An aspartate set in a polar loop, between a serine and a lysine, was the most distinctive residue of the site on a bacterial acyl-CoA thioesterase. The binder was an antibody Fv, numbered sequentially along each chain. All structures and outcomes were computed, and none had experimental support.

Target sequence: MNSDENKRIIETSFHVRYAETDAMAVVHHANYLIYFEEGRSQYMRDIGSDYAHIEASGFQLPVTETGIRYVGSLRYGQLATVRTWLEENRSRRVTFAYEVMNNESDKVLVSGFTRHVWTDTKGRVTRMPEEWKKLFESNFPA

Starting design: VH: QITLKESGPTLVKPTQTLTLTCTFSGFNFGFTNRAISWIRQPPGKALEWLASIKPSDRKNYNPSLKSRLTVTKDTSKNQVVLTMTNMDPVDTATYYCARDDKYWLAYWGQGTLVTVSS VL: DIQMTQSPSSLSTSVGDRVTITCRASQDIKNDLAWYQQKPGKAPKLLIYDANKLQSGVASRFSGSGSGTDFTFTISSLQPEDVATYFCQQYEINSRTFGQGTKLEIK

Computed backbone of the complex, before any changes:
């Protein structure tokens, strides 16, 4: 049995826009961070929440670390797909992982992660609120 | 245990639309990001991949047949539905549904023979 | 579209013989190739993935090799239960394609 059977993976797709490409006619490397953000925002919506709800509840989930690996490129007009999943779920922090691909292939072009910490509105580190603990546990069992 | 089963008509007249349902169990379709694919095999001939659909509603179609195919899902019923329009006797085949294991087709239904004749 | 050409189309050999089947892709597919076994009236069964990796529960007499455009499937010592048709299939792109198949029989 594949160990991925227990992992919730969300896919988000969009056409690459001209403004996202650079002089080499490929998506500028920095724009993949924006693609990651779109992926995790959709992940949160799909499990029944969103970042606006987190903030309205008196919490924030800032990025503390990110890593990116580039093995291929996207070009203007291609249909891009971002795969997003919860890589690590801990009492005070979470890690999202990402894979970016051309929609016509499941081969990874860009991969990475973002690490986040739970804070209150003053930036102090807190425990994951109980509401999100239940949501994440339903989508990242054991 | 992962299982898949094809259901639908076994006889279809030329020009009619074929609708086949894949009912599966043993995995959470909405939880894993595994595609369900439709594949057909005319008697004595090669396998031909038709279409796939993921829980995210991401779809892929065989380019030579794309205008005739529609694939949809009902995650709550653990079902995927294939619709193929304008059937012709050359479309007589056994139709399979299968689930991938990453990229390859690891789990197959038993298949259902669909005959297209007047 | 990536076309997959298998050879031979049929093969008749004896129990214990080494069996070799080849598959050629119309363009570079790296190692994105699977081999399936199909017995009459049954759905295909996956044997080999990523060109040379054995699927869990499959006998060690089956093996695969090759990369790029030329791939080989081998049965080291043919057994009576290996009578079947064998197919290769590429997954380098999502529009999967299969080889025409090789029908294997025992003399």
């Amino acid at each position: 049995m594949n160990s991925d059977e227990n992992k919730r993976i969300i896919e988000t797709s969009f056409h690459v826009r001209y403004a996202e490409t650079d002089a080499m006619a490929v998506v500028h490397h920095a724009n993949y961070l924006i693609y990651f953000e779109e992926g995790r925002s959709q992940y949160m919506r799909d499990i029944g929440s969103d970042y606006a709800h987190i903030e309205a509840s008196g919490f924030q989930l800032p990025v503390t670390e990110t890593g990116i690996r580039y093995v291929g490129s996207l070009r203007y007009g291609q249909l891009a797909t971002v795969r997003t999943w919860l890589e690590e779920n801990r009492s005070r922090r979470v890690t999202f992982a990402y894979e970016v691909m051309n929609n016509e292939s499941d081969k990874v072009l860009v991969s990475g992660f973002t690490r986040h910490v739970w804070t209150d509105t003053k930036g102090r580190v807190t425990r994951m609120p109980e509401e999100w603990k239940k949501l994440f546990e339903s989508n990242f069992p054991a | 245990q992962i299982t898949l089963k094809e259901s639908g008509p076994t006889l279809v007249k030329p020009t009619q639309t074929l609708t086949l349902t894949c009912t599966f169990s043993g995995f959470n379709f909405g939880f894993t990001n595994r595609a369900i694919s439709w594949i057909r095999q005319p008697p004595g001939k090669a396998l031909e991949w038709l279409a796939s659909i993921k829980p995210s509603d991401r779809k892929n179609y065989n380019p030579s047949l794309k205008s005739r195919l529609t694939v949809t899902k009902d995650t709550s019923k653990n079902q995927v539905v294939l619709t193929m329009t304008n059937m012709d006797p050359v479309d007589t085949a056994t139709y399979y549904c299968a689930r991938d294991d990453k990229y390859w087709l690891a789990y197959w239904g038993q298949g259902t023979l669909v005959t297209v004749s007047s | 579209d990536i076309q997959m050409t298998q050879s031979p189309s049929s093969l008749s050999t004896s129990v214990g013989d080494r069996v070799t089947i080849t598959c050629r892709a119309s363009q570079d597919i790296k190692n994105d190739l699977a081999w399936y076994q199909q017995k009459p009236g049954k759905a295909p069964k996956l044997l080999i993935y990523d060109a040379n990796k054995l699927q869990s529960g499959v006998a060690s007499r089956f093996s695969g090799s090759g990369s790029g455009t030329d791939f080989t499937f081998t049965i080291s010592s043919l057994q009576p239960e290996d009578v079947a048709t064998y197919f290769c299939q590429q997954y380098e792109i999502n529009s999967r394609t299969f080889g025409q198949g090789t029908k294997l029989e025992i003399k």

In the starting model, this aspartate, target D106, formed salt bridges with heavy-chain K54 and R58, as did target E11 on a strand. Heavy-chain CDR-H1 lay against the target's N-terminal segment, while light-chain D32 and N94 met the loop around the aspartate. Each candidate was made from, and compared with, the best design so far, termed the reference.

## Candidate 1

Heavy-chain R58H with light-chain N94H sharply lowered predicted affinity. The arginine had bridged target E11 and D106, and the asparagine had hydrogen-bonded to the backbone of target N103 and E104. No reliable pose emerged. Histidine, shorter than arginine and mostly neutral, probably could not span both carboxylates.

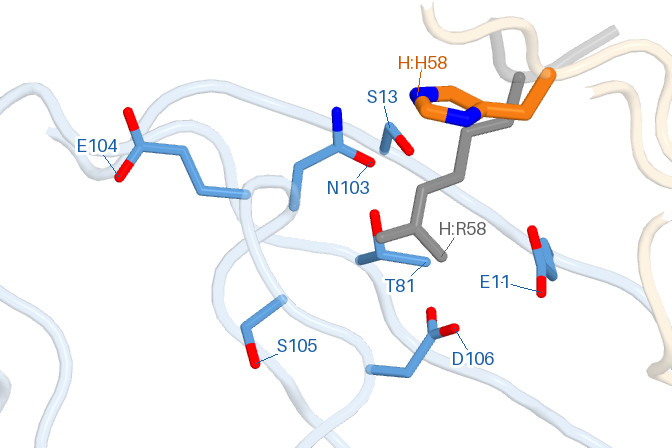
Heavy-chain R58H is shown with the old side chain in gray, the new in orange, and target residues including E11, N103 and D106 in blue. Each close-up shows one of several predicted models, with close polar atoms joined by dashes; the text follows the consensus of the predictions, so the two can differ.

## Candidate 2

Heavy-chain R34S with light-chain N94R seemed to hurt modelled binding badly. Heavy-chain R34 had formed a hydrogen bond to target N2 and a salt bridge with target D4, and serine lacks its reach and charge. The complex could not be placed with confidence, leaving the role of the new light-chain arginine unknown.

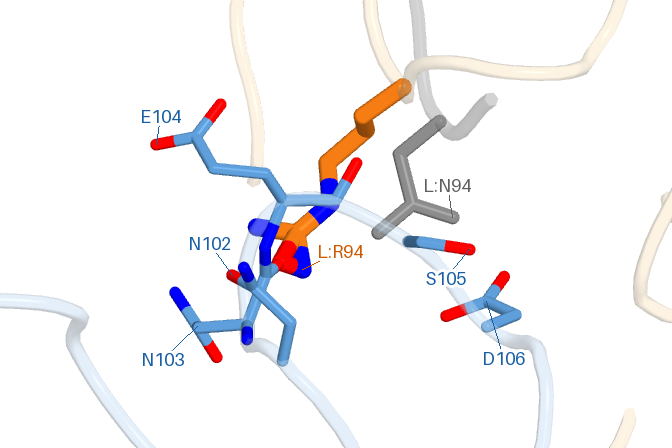
Light-chain N94R is shown beside target N102 through D106.

## Candidate 3

In the model, light-chain Y91D and S95L greatly weakened the interface. Within CDR-L3, the tyrosine had only grazed target K107, and the serine had no persistent partner. These sparse contacts did not explain why the candidate lacked a dependable pose.

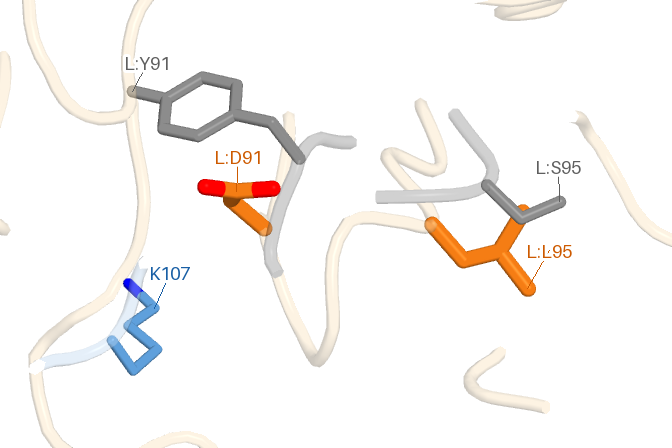
Light-chain Y91D and S95L are shown with target K107.

## Candidate 4

The predicted outcome of heavy-chain T32N and R34E was a large loss of engagement. These CDR-H1 residues had rested against target E5 and paired with target D4, respectively. The new pose was unresolved, but a glutamate facing this acidic helix may have been repelled.

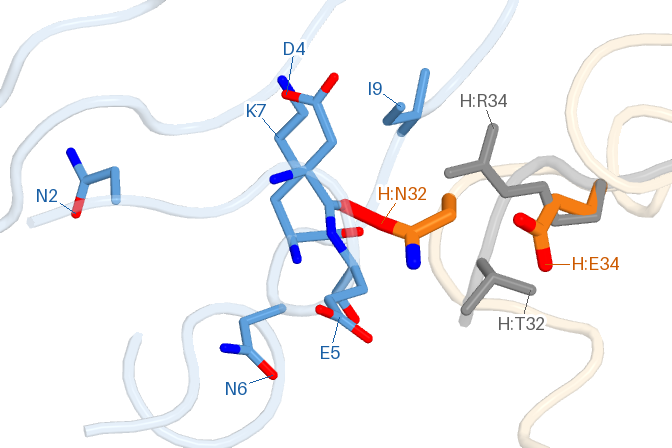
Heavy-chain T32N and R34E are shown near target N2, D4 and E5.

## Candidate 5

With heavy-chain N60I and light-chain I93D, expected affinity increased. In CDR-H2, an asparagine that had skimmed target N103 gave way to an isoleucine packed against target E104 and S105. The light-chain position lost its marginal contact with target E104.

Elsewhere, heavy-chain K66 and light-chain E92 gained salt bridges to target E104 and K107, respectively, and heavy-chain R58 reached target T81. Heavy-chain F31, N33 and R34 lost their respective packing, hydrogen bond and salt bridge with target N6, E11 and D4. A closer fit around the target loop plausibly outweighed these losses, although neither change was tested alone. Both were carried forward in the new reference.

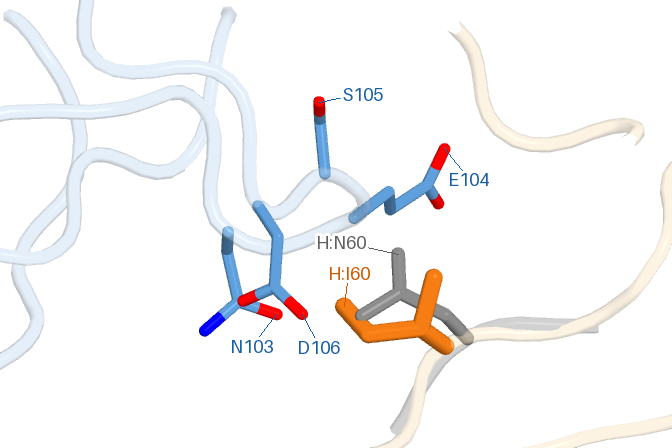
Heavy-chain N60I is shown beside target N103 through D106, with the old binder laid onto the new pose.

## Candidate 6

Heavy-chain R58N and A106Y appeared severely detrimental to predicted binding. Besides bridging target E11 and D106, the arginine had packed against target T81 and N103 and hydrogen-bonded to the loop backbone. The CDR-H3 alanine had made no lasting contact. No convincing pose remained, possibly because a short, neutral asparagine could not sustain that network.

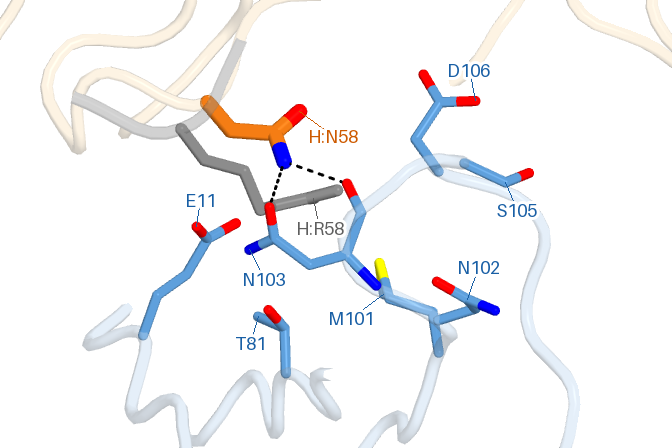
Heavy-chain R58N is shown among target E11, T81, N103 and D106.

## Candidate 7

The model indicated that heavy-chain I60V with light-chain R96Y left a much weaker interface. Valine offered one carbon fewer to target E104 and S105, while tyrosine removed the CDR-L3 charge that had paired with target D106. Either could have mattered, and no trustworthy pose was obtained.

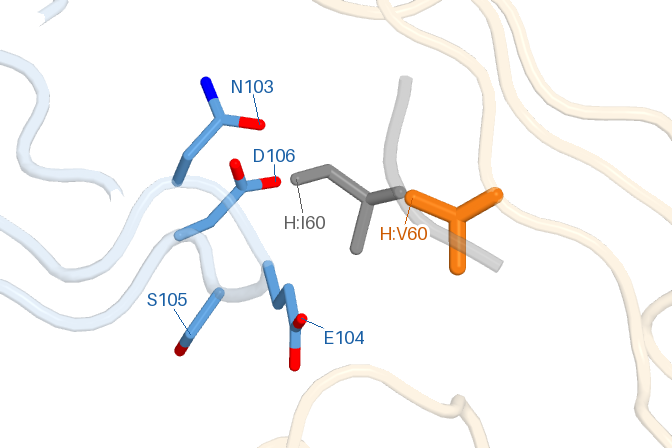
Heavy-chain I60V is shown beside target E104 and S105.

## Candidate 8

For heavy-chain D101G with light-chain E92L, the computed result was a loss of engagement. Neither heavy-chain residue held a steady target contact. The light-chain glutamate had formed a salt bridge with target K107, which leucine merely brushed, so the missing charge pair was the likelier cause.

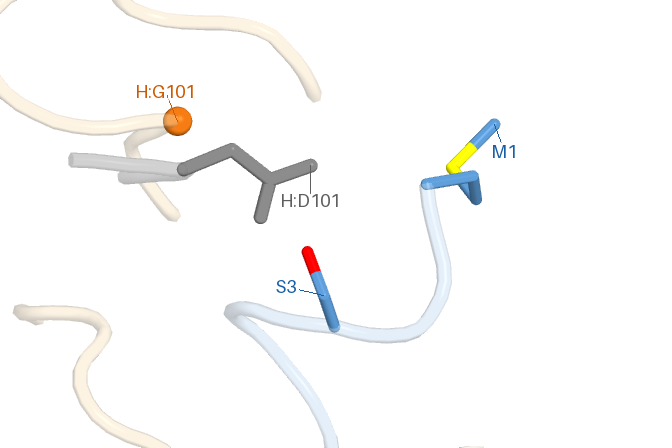
Heavy-chain D101G is shown with target M1 and S3.

## Candidate 9

After heavy-chain Y107F and light-chain N94E, predicted affinity stayed about the same. The heavy-chain position made no regular contact in either form. The light-chain glutamate traded a hydrogen bond to the backbone of target E104 for bonds to target S105 and the backbone of target D106, plus packing against that serine. The exchange was apparently even, and neither change was kept.

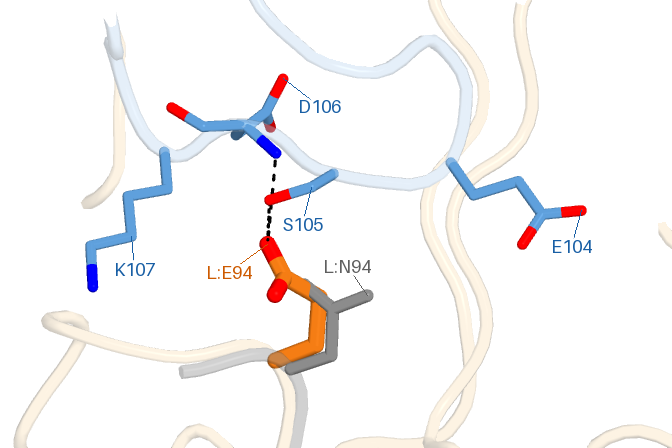
Light-chain N94E is shown beside target E104 through K107.

## Candidate 10

Heavy-chain T32N with light-chain N94G seemed to help modelled binding. The threonine had no stable contact in the reference, whereas asparagine hydrogen-bonded to the backbone of target E5. The glycine gave up the bond to the backbone of target E104 and only lightly touched target S105, D106 and K107.

The amide may have anchored CDR-H1, and glycine may have let CDR-L3 relax, but their contributions were not separated. The result also cast suspicion on heavy-chain R34E in candidate 4, although the background differed. This candidate became the reference.

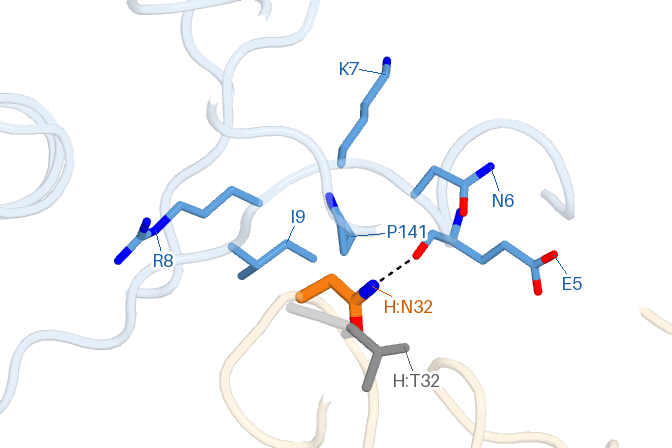
Heavy-chain T32N is shown near target E5 through I9.

## Candidate 11

According to the model, heavy-chain F31Y and A35R weakened the interface considerably. Tyrosine lay against target R8 as phenylalanine had, and arginine added a salt bridge to target D106 where alanine had no partner. Heavy-chain K54 gained a bridge to target E11, and two like-charge approaches disappeared, but light-chain E92 lost its bridge to target K107. These mostly favorable shifts did not account for so large a decline.

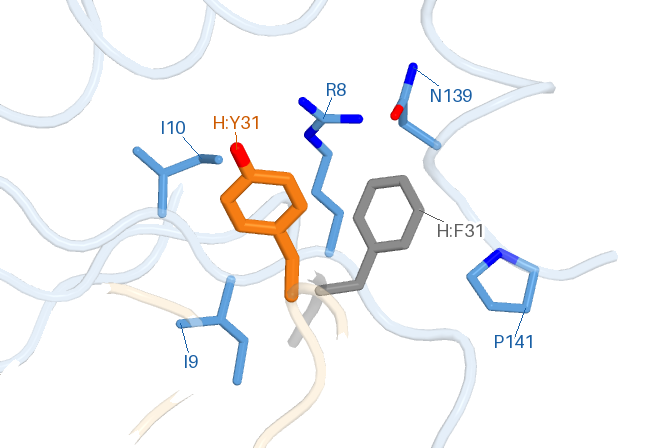
Heavy-chain F31Y is shown near target R8, N139 and P141.

## Candidate 12

Heavy-chain F31Y and I60S produced a large loss of predicted engagement. The original side chains had packed against target R8 and against target E104 and S105, respectively. The binder's placement became uncertain. Since tyrosine had preserved its contact in candidate 11, the small, polar serine was a plausible contributor.

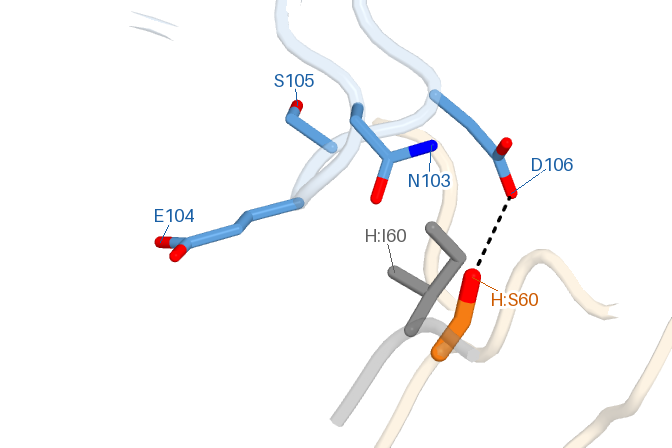
Heavy-chain I60S is shown beside target N103 through D106.

## Candidate 13

With heavy-chain A35R and D57N, expected affinity fell steeply. Neither original residue had engaged the target consistently, and no credible pose was found, so contacts offered no explanation. Arginine at heavy-chain position 35 had now accompanied two large declines, perhaps by crowding neighboring binder residues.

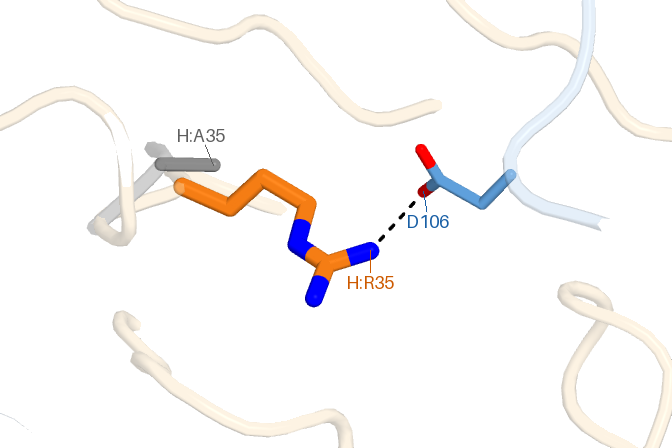
Heavy-chain A35R is shown with target D106.

## Candidate 14

Heavy-chain I60S and Y103L appeared to do substantial harm to computed binding. Serine replaced the packing against target E104 and S105 with a hydrogen bond to target D106, which the CDR-H3 leucine contacted as tyrosine had. CDR-H1 gained contacts with target D4, N6 and K7 but lost one with target I9, and heavy-chain K66 lost its salt bridge to target E104. The new contacts seemingly could not make up for the looser fit at that glutamate.

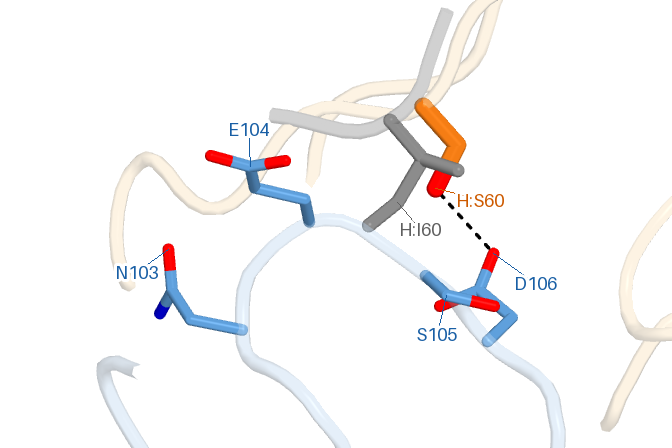
Heavy-chain I60S is shown near target E104, S105 and D106.

## Candidate 15

The model reported a far weaker interface for heavy-chain I60S and A106L. Neither new side chain kept in contact with the target, and the pose shifted. Heavy-chain F31 gained contacts with target N6, K7 and I9, while heavy-chain K66 again parted from target E104. The recurrence suggested that isoleucine helped to seat the binder on the loop.

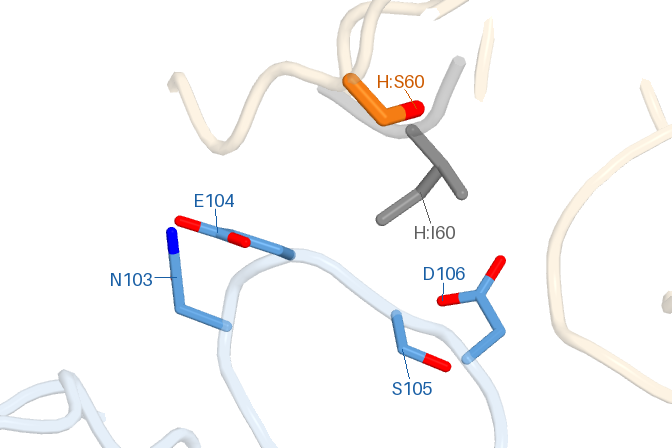
Heavy-chain I60S is shown with target N103 through D106.

## Candidate 16

The modelled outcome of light-chain Y49F and R96N was reduced engagement. The framework tyrosine had hydrogen-bonded to and rested against target N2, whereas phenylalanine, lacking the hydroxyl, scarcely reached target M1. Asparagine lost the salt bridge to target D106, and packing against that aspartate passed from heavy-chain Y103 to heavy-chain I60. Either missing polar interaction could have been responsible.

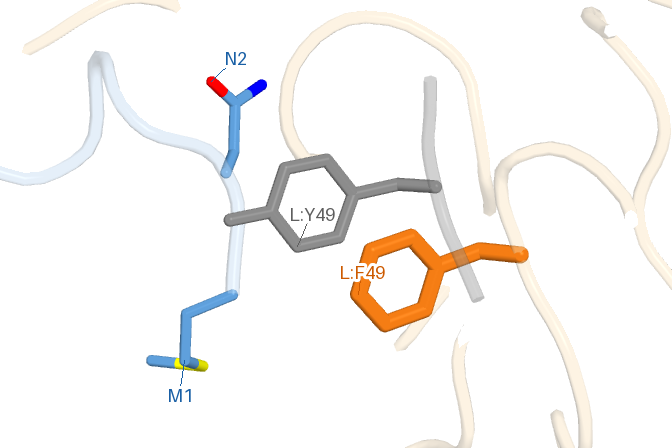
Light-chain Y49F is shown with target M1 and N2.

## Candidate 17

Following heavy-chain N33E and S56I, predicted affinity dropped sharply. The asparagine had contacted target I9 and hydrogen-bonded to target R83, and the serine had hydrogen-bonded to target E11. No pose was well supported. Isoleucine offered no hydroxyl for that glutamate, and a new acid nearby may have added repulsion.

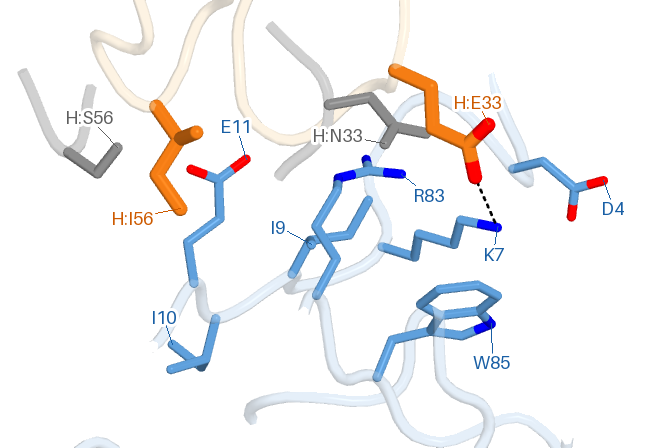
Heavy-chain N33E and S56I are shown near target I9, E11 and R83.

## Final design and target preferences

Candidate 10 was the best overall, carrying heavy-chain T32N and N60I and light-chain I93D and N94G. Its predicted binding was far better than that of the starting design, and its interface was modelled with moderate confidence.

Final design: VH: QITLKESGPTLVKPTQTLTLTCTFSGFNFGFNNRAISWIRQPPGKALEWLASIKPSDRKIYNPSLKSRLTVTKDTSKNQVVLTMTNMDPVDTATYYCARDDKYWLAYWGQGTLVTVSS VL: DIQMTQSPSSLSTSVGDRVTITCRASQDIKNDLAWYQQKPGKAPKLLIYDANKLQSGVASRFSGSGSGTDFTFTISSLQPEDVATYFCQQYEDGSRTFGQGTKLEIK

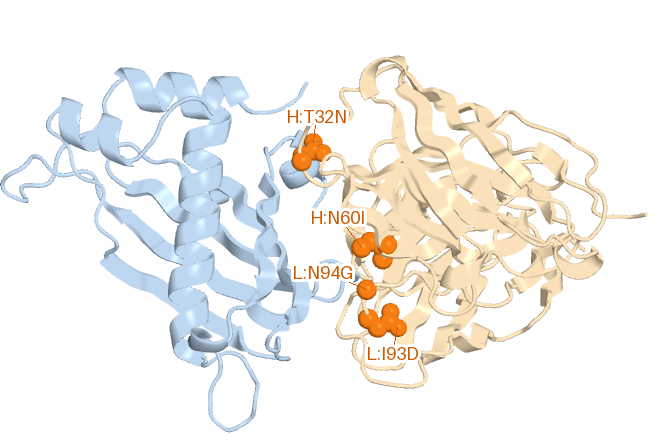
The whole final complex is shown with the target in pale blue, the binder in pale orange, and side chains differing from the start as orange spheres.

The predictions favored complementary charges around the target loop from N103 to K107. Heavy-chain K54 and R58 and light-chain R96 supplied positive charge to target D106, with the long heavy-chain arginine also reaching target E11 and the loop backbone. Heavy-chain K66 paired with target E104, and acidic light-chain E92 with target K107. Packing came from isoleucine at heavy-chain position 60 and aromatic rings at heavy-chain positions 31 and 103, while glycine sufficed at light-chain position 94.

Toward the target's N-terminus, the favored partners were mostly polar: heavy-chain N32 and R99 for target E5, heavy-chain S56 for target E11, and light-chain Y49 for target N2. Because changes came in pairs, individual preferences remained inferences. Within that limit, the predictions disfavored removing the charges that met the loop, shrinking heavy-chain I60, stripping hydrogen-bonding hydroxyls, introducing glutamate at heavy-chain position 33 or 34, and placing arginine at heavy-chain position 35.